# Side-chain changes at a nanobody interface

The target was a dinitrogenase iron-molybdenum cofactor biosynthesis domain-containing protein from Bacteroidales.

Target sequence: MDNKKEYNAFRVAAASTDGGYTVDTHFGRASEFYIYQFFEGEWVYVEKRTVPPVCQNGSHSRESMEKTVECFSDCQYVTASRIGAGANALLAEKGIVAMALPGELLDALDKIYKYNEIQNLFK

Starting nanobody, numbered sequentially along the chain: QLQLVESGGGLVQAGGSMRLSCAASGSVGIYRMGWHRQAPGKQRELVAAILLRRTTYDDSVKGRFTISRDNTKNTVYLQMNSLKVEDTAVYYCARSLLVVPRPVYYWGQGTQVTVSS

Here is the predicted structure of the unmutated complex.
């Protein structure tokens, strides 16, 4: 009843190595994510987040992946050029939808917006 | 605190051209930047916006106005060609500001554009 306003806002974290122009890197190797918020027809840049890469020194663990995933606790979506099954599963445990959407960052945001619109129709 | 300073306005005859500049005290390159205008007695309206590589324009200015930016100078431009008397307004530069959950804008103080017949 009193929740009607904030349900329309959501955040996307997009992996990028070129300053936020393209989604261009694998989630597990990404260190920089560009956070966008959607609200009432408008995308607004929030911040760049630097996260520890999941794979360091040729090794990775569930614990390191869990720490990285916690960096996106305020996001409903994460996008990268590729996302492994393990990362996808951990993101899903936190209620985060992971989408592999390489290409122009704004095109990825458009696709995520359309997906989000469809999900809202079935709520 | 972000400062936005518009310049380049003035008097121009219909059919003429003018370029507005918006100098920012901080980065503009990743943010949604826009030009808005307000004619006397009217509400402020969006004219053009730029986010990353995408631009949008109000239908009344498409083909005549071009928004661009130079990230190294923290400056946004509005090139206005084929000006009409109805383009007369105070033009404001804006940058989106995130205020959860809704964005608002930082605004400049505006620059007057007057198009004479």
């Amino acid at each position: 009843m009193d929740n009607k306003k904030e349900y329309n806002a959501f955040r996307v974290a997009a992996a990028s190595t070129d300053g936020g122009y393209t989604v261009d890197t694998h989630f597990g190797r990404a260190s920089e994510f560009y956070i966008y918020q959607f609200f009432e027809g408008e995308w607004v840049y929030v911040e760049k987040r630097t996260v520890p890469p999941v794979c360091q020194n040729g090794s990775h663990s569930r614990e390191s992946m869990e720490k990285t995933v916690e960096c996106f606790s305020d996001c409903q979506y994460v996008t990268a050029s590729r996302i492994g099954a393990g990362a996808n599963a951990l993101l899903a445990e936190k209620g985060i939808v992971a989408m592999a959407l390489p290409g122009e960052l704004l095109d990825a945001l458009d696709k995520i917006y359309k997906y989000n619109e469809i999900q809202n129709l079935f709520k | 605190q972000l400062q936005l300073v518009e310049s380049g306005g003035g008097l121009v005859q219909a059919g003429g051209s003018m370029r507005l500049s918006c100098a920012a005290s901080g980065s503009v390159g990743i943010y949604r930047m826009g030009w808005h205008r307000q004619a006397p007695g009217k509400q402020r309206e969006l004219v053009a916006a730029i986010l990353l590589r995408r631009t949008t324009y109000d239908d009344s200015v498409k083909g005549r106005f071009t928004i661009s930016r130079d990230n190294t100078k923290n400056t946004v431009y509005l090139q206005m060609n084929s000006l009409k008397v109805e383009d007369t307004a105070v033009y404001y530069c804006a940058r989106s500001l995130l205020v959860v959950p809704r964005p608002v804008y930082y605004w400049g103080q505006g620059t007057q554009v007057t198009v004479s017949s």

All structures and effects on binding were computed with a structure prediction model, not measured.

1. Arg53→Thr in the binder's CDR2 and Leu98→His in its CDR3 greatly diminished predicted affinity versus the starting design, the first incumbent. Arg53 had lain against target Tyr21 and formed a salt bridge with target Glu104, while Leu98 had touched target Gln37, Val44 and Val46. The mutant could not be placed reliably, and the loss of either charge or nonpolar packing may have been responsible.

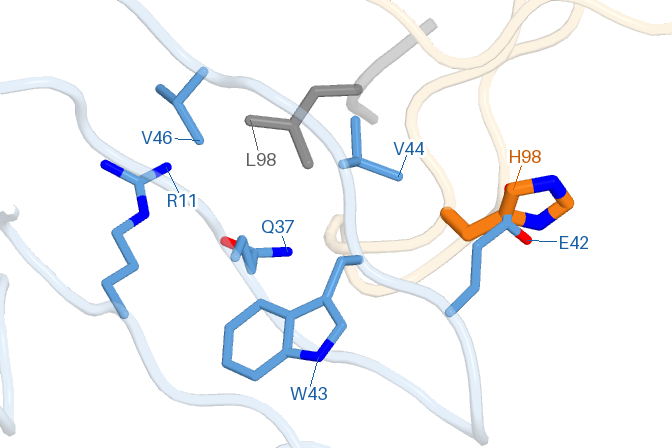
Leu98→His laid onto the earlier pose, with the old side chain gray, the new one orange, and target residues including Gln37, Val44 and Val46 blue. Each close-up shows one of several predicted models, with close polar atoms joined by dashes; the text follows the consensus of the predictions, so the two can differ.

2. The Arg54→Glu mutant showed sharply reduced binding in the prediction. This CDR2 arginine had packed against Leu106 and paired with Asp107 and Asp110 on a target helix. No dependable pose emerged, plausibly because glutamate brought a negative charge to an already acidic patch.

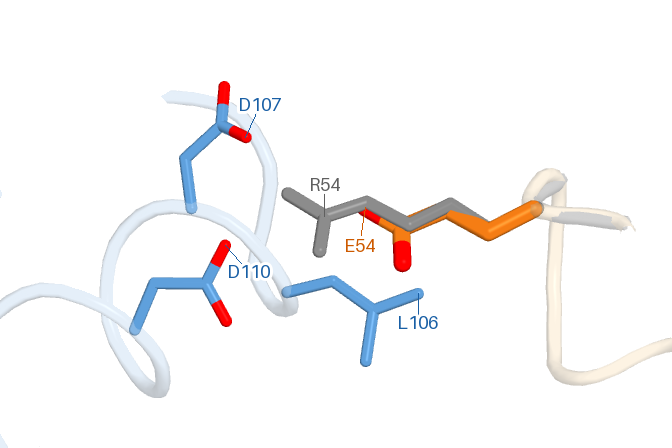
Arg54→Glu laid onto the earlier pose beside target Leu106, Asp107 and Asp110.

3. For Ile30→Phe in CDR1 with Arg53→Tyr, the computed call was far worse. Ile30 had rested on the target's strand residues Tyr34 and Tyr45. Phenylalanine may have crowded that site, and tyrosine could not replace the salt bridge to target Glu104, but the mutant's placement was too uncertain to check either idea.

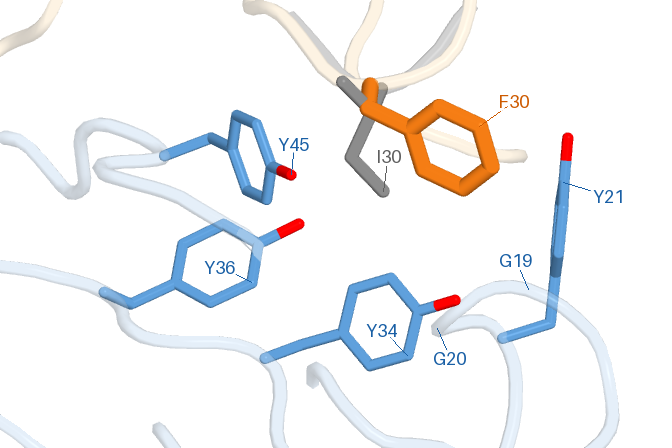
Ile30→Phe superimposed on the earlier pose near target Tyr34, Tyr36 and Tyr45.

4. For binding to the target, Ile30→His was predicted to be highly beneficial. Histidine kept the packing on target Tyr34 and Tyr45 and added a hydrogen bond to the backbone of target Gly19, while its own backbone bonded to target Tyr36. A ring that both packs and hydrogen-bonds apparently suited this site, although binder Leu98 lost contact with target Val44. This mutant became the incumbent.

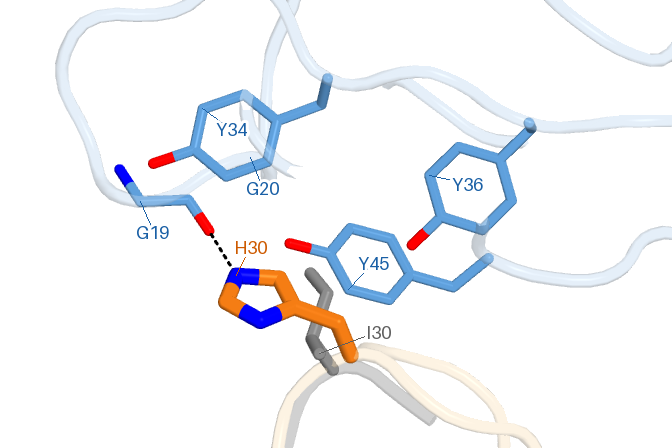
Ile30→His with target Gly19, Tyr34, Tyr36 and Tyr45.

5. With His30→Asn and Leu98→Val, predicted affinity fell far below the incumbent's. The changes removed the ring lying against target Tyr34 and Tyr45 and shortened the side chain touching target Gln37. No trustworthy pose resulted, and this pair alone could not show which loss mattered.

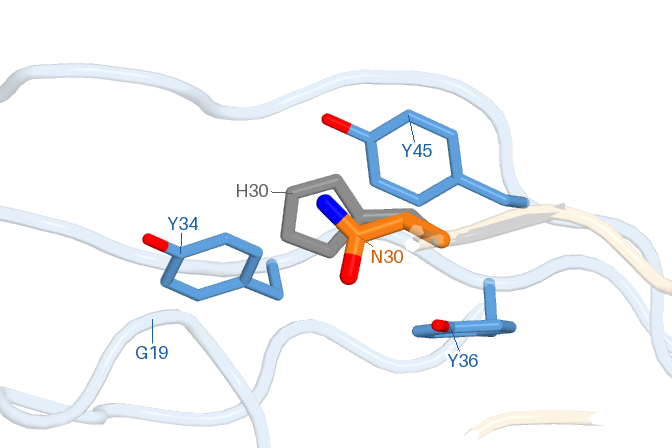
His30→Asn laid onto the earlier pose near target Gly19, Tyr34 and Tyr45.

6. The Leu97→Asp mutant showed essentially unchanged predicted binding. Both side chains at this CDR3 position only grazed target Val44, which probably explained the tolerance for a charge. Binder Arg32 and Ser96 gained contacts with target Glu42, while binder Pro101 lost its packing on target Phe39. The change was not kept.

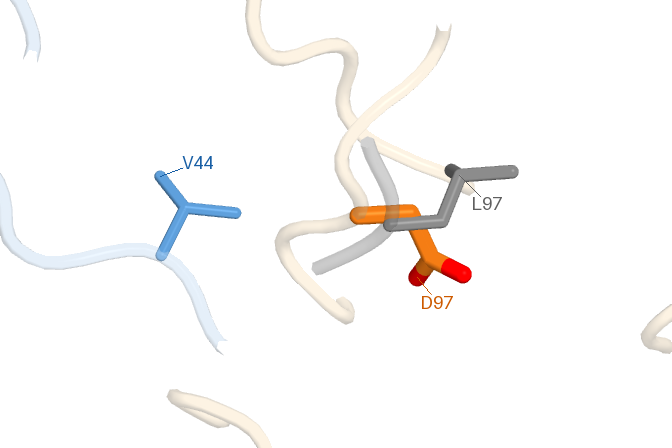
Leu97→Asp beside target Val44.

7. His30→Leu with Leu52→Gly was computed to be far worse. Leu52, in CDR2, had nestled against target Tyr21, Leu105 and Leu106. Glycine offered no side chain to fill that space, and leucine at position 30 could not reproduce histidine's bond to target Gly19. Either loss might explain why the model found no convincing complex.

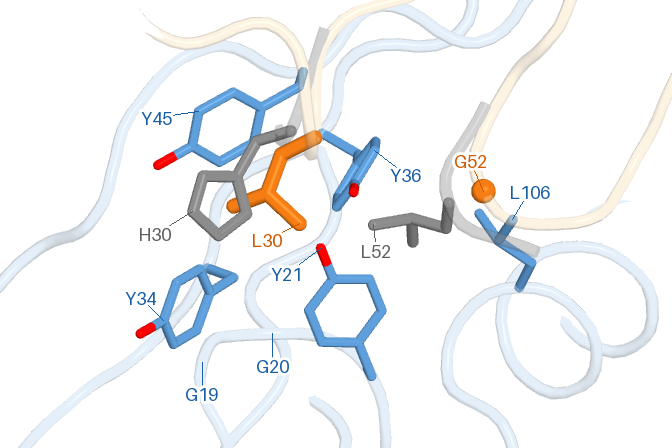
His30→Leu and Leu52→Gly with target Gly19, Tyr21, Tyr34, Tyr45 and Leu106.

8. For modelled binding, His30→Asn alone was severely detrimental. The binder again lacked a reliable pose, so this change could by itself account for mutant 5. Asparagine can form hydrogen bonds, which suggested that polarity was insufficient without histidine's reach toward target Gly19 or its ring against the target's tyrosines.

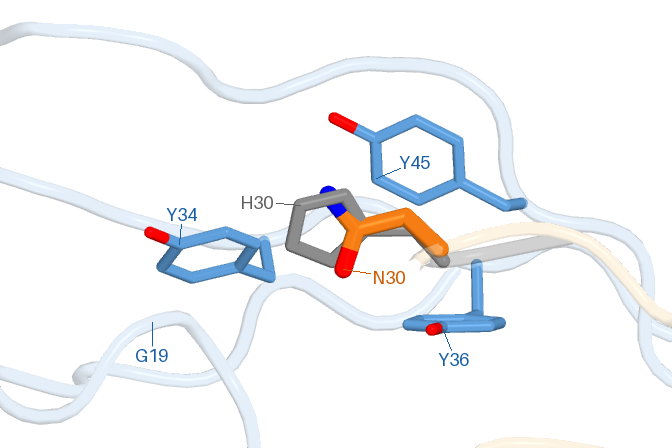
His30→Asn superimposed on the earlier pose among target Gly19, Tyr34, Tyr36 and Tyr45.

9. Tyr31→Ile in CDR1 and Arg102→Phe in CDR3 diminished predicted affinity. Tyr31 had packed against target Tyr45, which isoleucine scarcely reached. Phe102 kept contact with target Phe39 and added target Tyr7, but gave up a salt bridge to target Glu40. Binder His30 also lost its backbone bond to target Tyr36. The cost could not be assigned to either change.

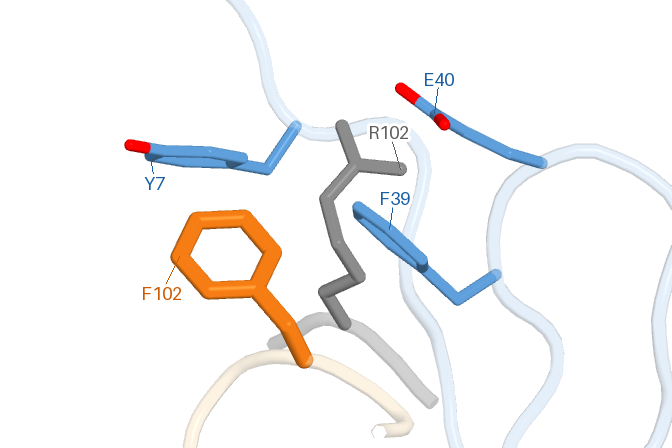
Arg102→Phe with target Tyr7, Phe39 and Glu40.

10. The mutant carrying Leu98→Val and Pro101→Asn in CDR3 showed reduced predicted binding. Val98 met target Phe39, Val44 and Val46 and bonded backbone to backbone with target Tyr45. Asn101 bonded to target Arg11, replacing proline's contacts with target Gln37 and Phe39. Losses further along the loop may have outweighed the gains: binder Arg102 left target Phe39 and Glu40, and binder Pro103 left target Val44.

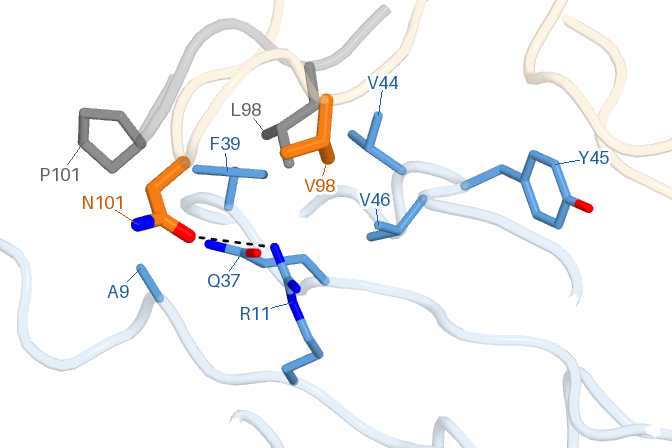
Leu98→Val and Pro101→Asn with target Arg11, Gln37, Phe39, Val44 and Val46.

11. For Arg53→Lys with Arg54→Lys, the computed call was far worse. The arginines had paired with target Glu104, Asp107 and Asp110. Lysine preserved the charge, yet no credible pose remained, suggesting that at least one position depended on arginine's longer reach or its broad, hydrogen-bonding guanidinium group.

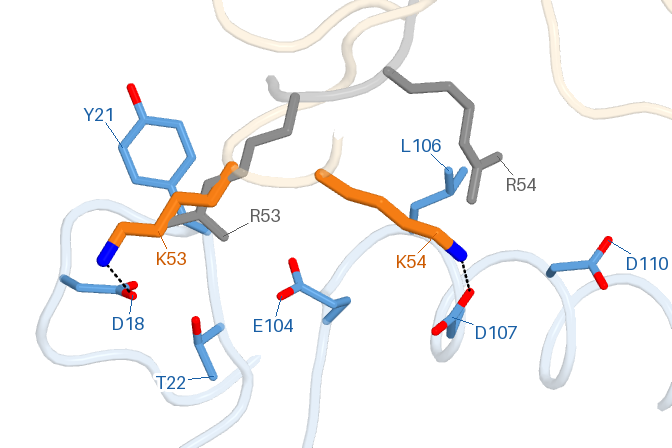
Arg53→Lys and Arg54→Lys with target Tyr21, Glu104, Asp107 and Asp110.

12. Together, the CDR3 changes Ser96→Leu and Val100→Asp were predicted to benefit binding. Serine had only brushed target Val44, whereas leucine packed against both it and target Glu42. Val100 had skimmed target Arg11, and aspartate made no consistent contact. The added packing plausibly outweighed losses that included binder Arg102's salt bridge to target Glu40, though neither change was tested alone. Both passed into the new incumbent.

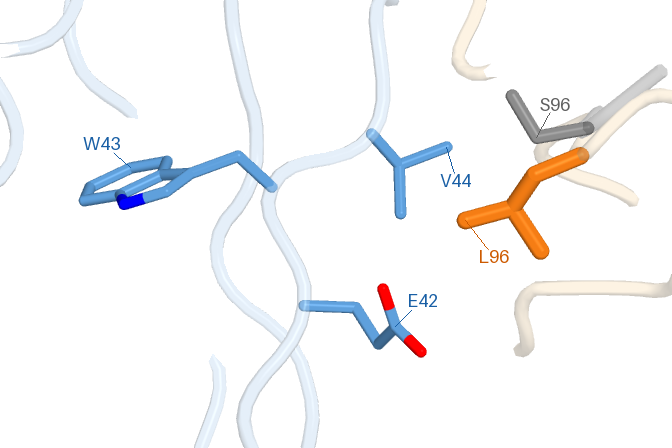
Ser96→Leu with target Glu42, Trp43 and Val44.

13. Leu52→Arg left predicted affinity far below the incumbent's. Arginine still touched target Tyr21 and Leu106, and it bonded to target Tyr36 and the backbones of target Gly19 and Gly20. However, contact with target Leu105 disappeared, as did binder His30's bond to target Gly19. The arginine may have competed with histidine while burying a charge where leucine fitted better.

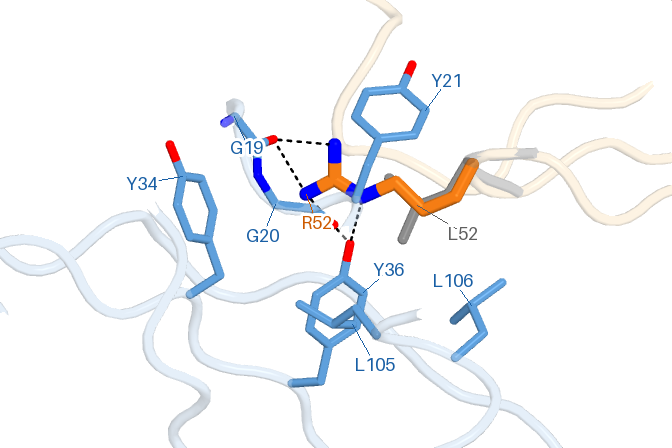
Leu52→Arg with target Gly19, Gly20, Tyr21, Tyr36 and Leu106.

14. The His30→Ile mutant showed greatly reduced binding in the model. Restoring isoleucine preserved the packing on target Tyr34 and Tyr45 and the backbone bond to target Tyr36, but removed the bond to target Gly19. That pointed to this bond as histidine's main advantage, although binder Arg102 also slipped off target Phe39.

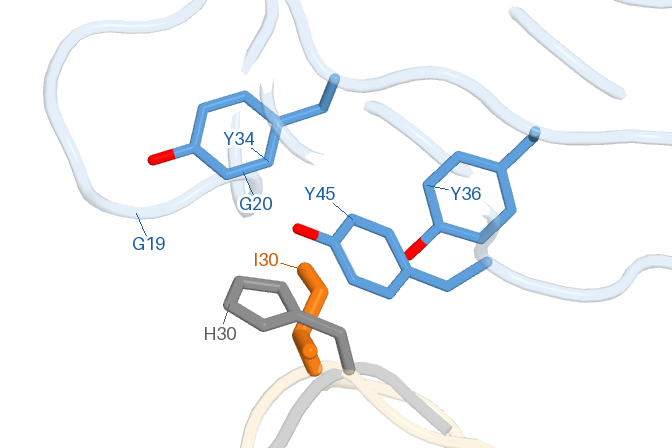
His30→Ile with target Gly19, Tyr34, Tyr36 and Tyr45.

15. For Arg54→Tyr, the computed call was worse. Tyrosine still lay against target Leu106, but a hydrogen bond to target Asp107 replaced the salt bridges, and binder Leu52 lost contact with target Leu106. New CDR3 contacts did not compensate. The neutral residue cost less than glutamate had in an earlier background, consistent with a site favoring positive charge.

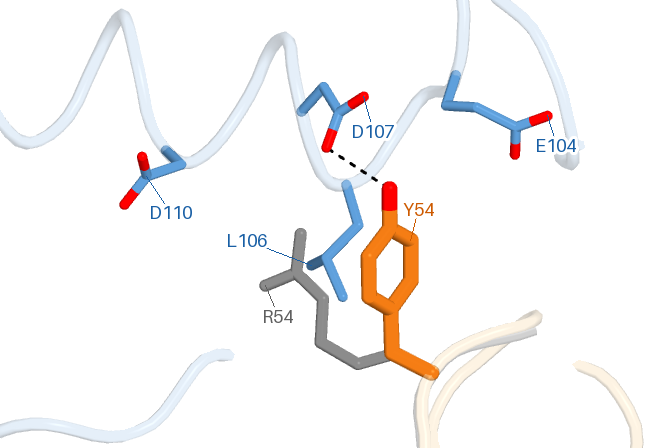
Arg54→Tyr with target Leu106, Asp107 and Asp110.

16. For predicted binding, Gly29→Val in CDR1 with Pro101→Asn was beneficial. Valine packed against target Tyr21, which glycine had hardly reached, and the binder's framework Arg69 gained a hydrogen bond to the same tyrosine. Asn101 bonded to target Arg11, replacing proline's by now faint contacts with target Gln37 and Phe39. Pro101→Asn had also appeared in the unfavorable mutant 10, and neither change was isolated, so the credit remained with the pair. This mutant became the incumbent.

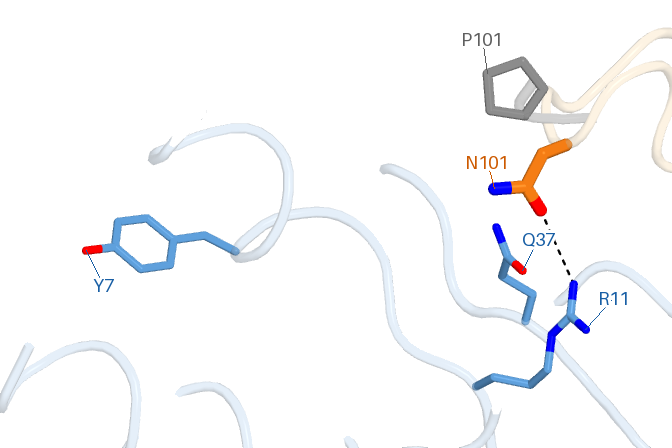
Pro101→Asn with target Tyr7, Arg11 and Gln37.

Mutant 16 was the best design overall, carrying Gly29→Val, Ile30→His, Ser96→Leu, Val100→Asp and Pro101→Asn. Its interface was modelled with confidence, and its predicted binding was far better than the starting design's.

Final sequence: QLQLVESGGGLVQAGGSMRLSCAASGSVVHYRMGWHRQAPGKQRELVAAILLRRTTYDDSVKGRFTISRDNTKNTVYLQMNSLKVEDTAVYYCARLLLVDNRPVYYWGQGTQVTVSS

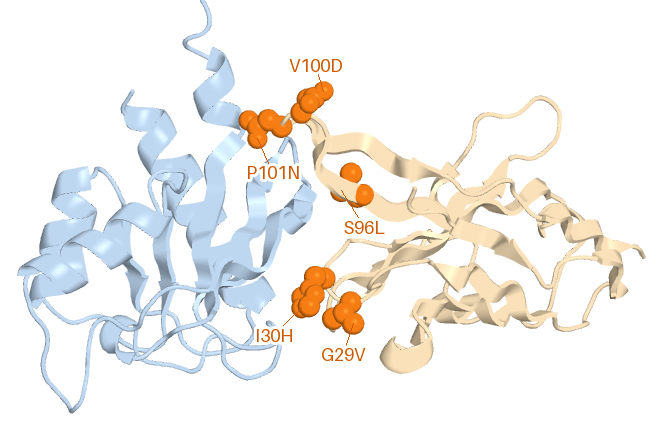
The final complex, with the target pale blue, the binder pale orange, and side chains that differ from the start as orange spheres.

Against this target, the predictions favored histidine at binder position 30, packed against target Tyr34 and Tyr45 and bonded to the backbone of target Gly19. In CDR2 they favored leucine at 52, against target Tyr21 and Leu106, and arginines at 53 and 54, facing target Glu104, Asp107 and Asp110, although position 53 was never changed alone. Paired changes also supported nonpolar side chains at binder positions 29 and 96, covering target Tyr21 and Val44 respectively.

The predictions disfavored isoleucine or asparagine at binder position 30, arginine at 52, glutamate or tyrosine at 54, and lysines in place of the arginine pair. Added negative charge was tolerated at the periphery, at binder positions 97 and 100, but not opposite the target's acidic helix.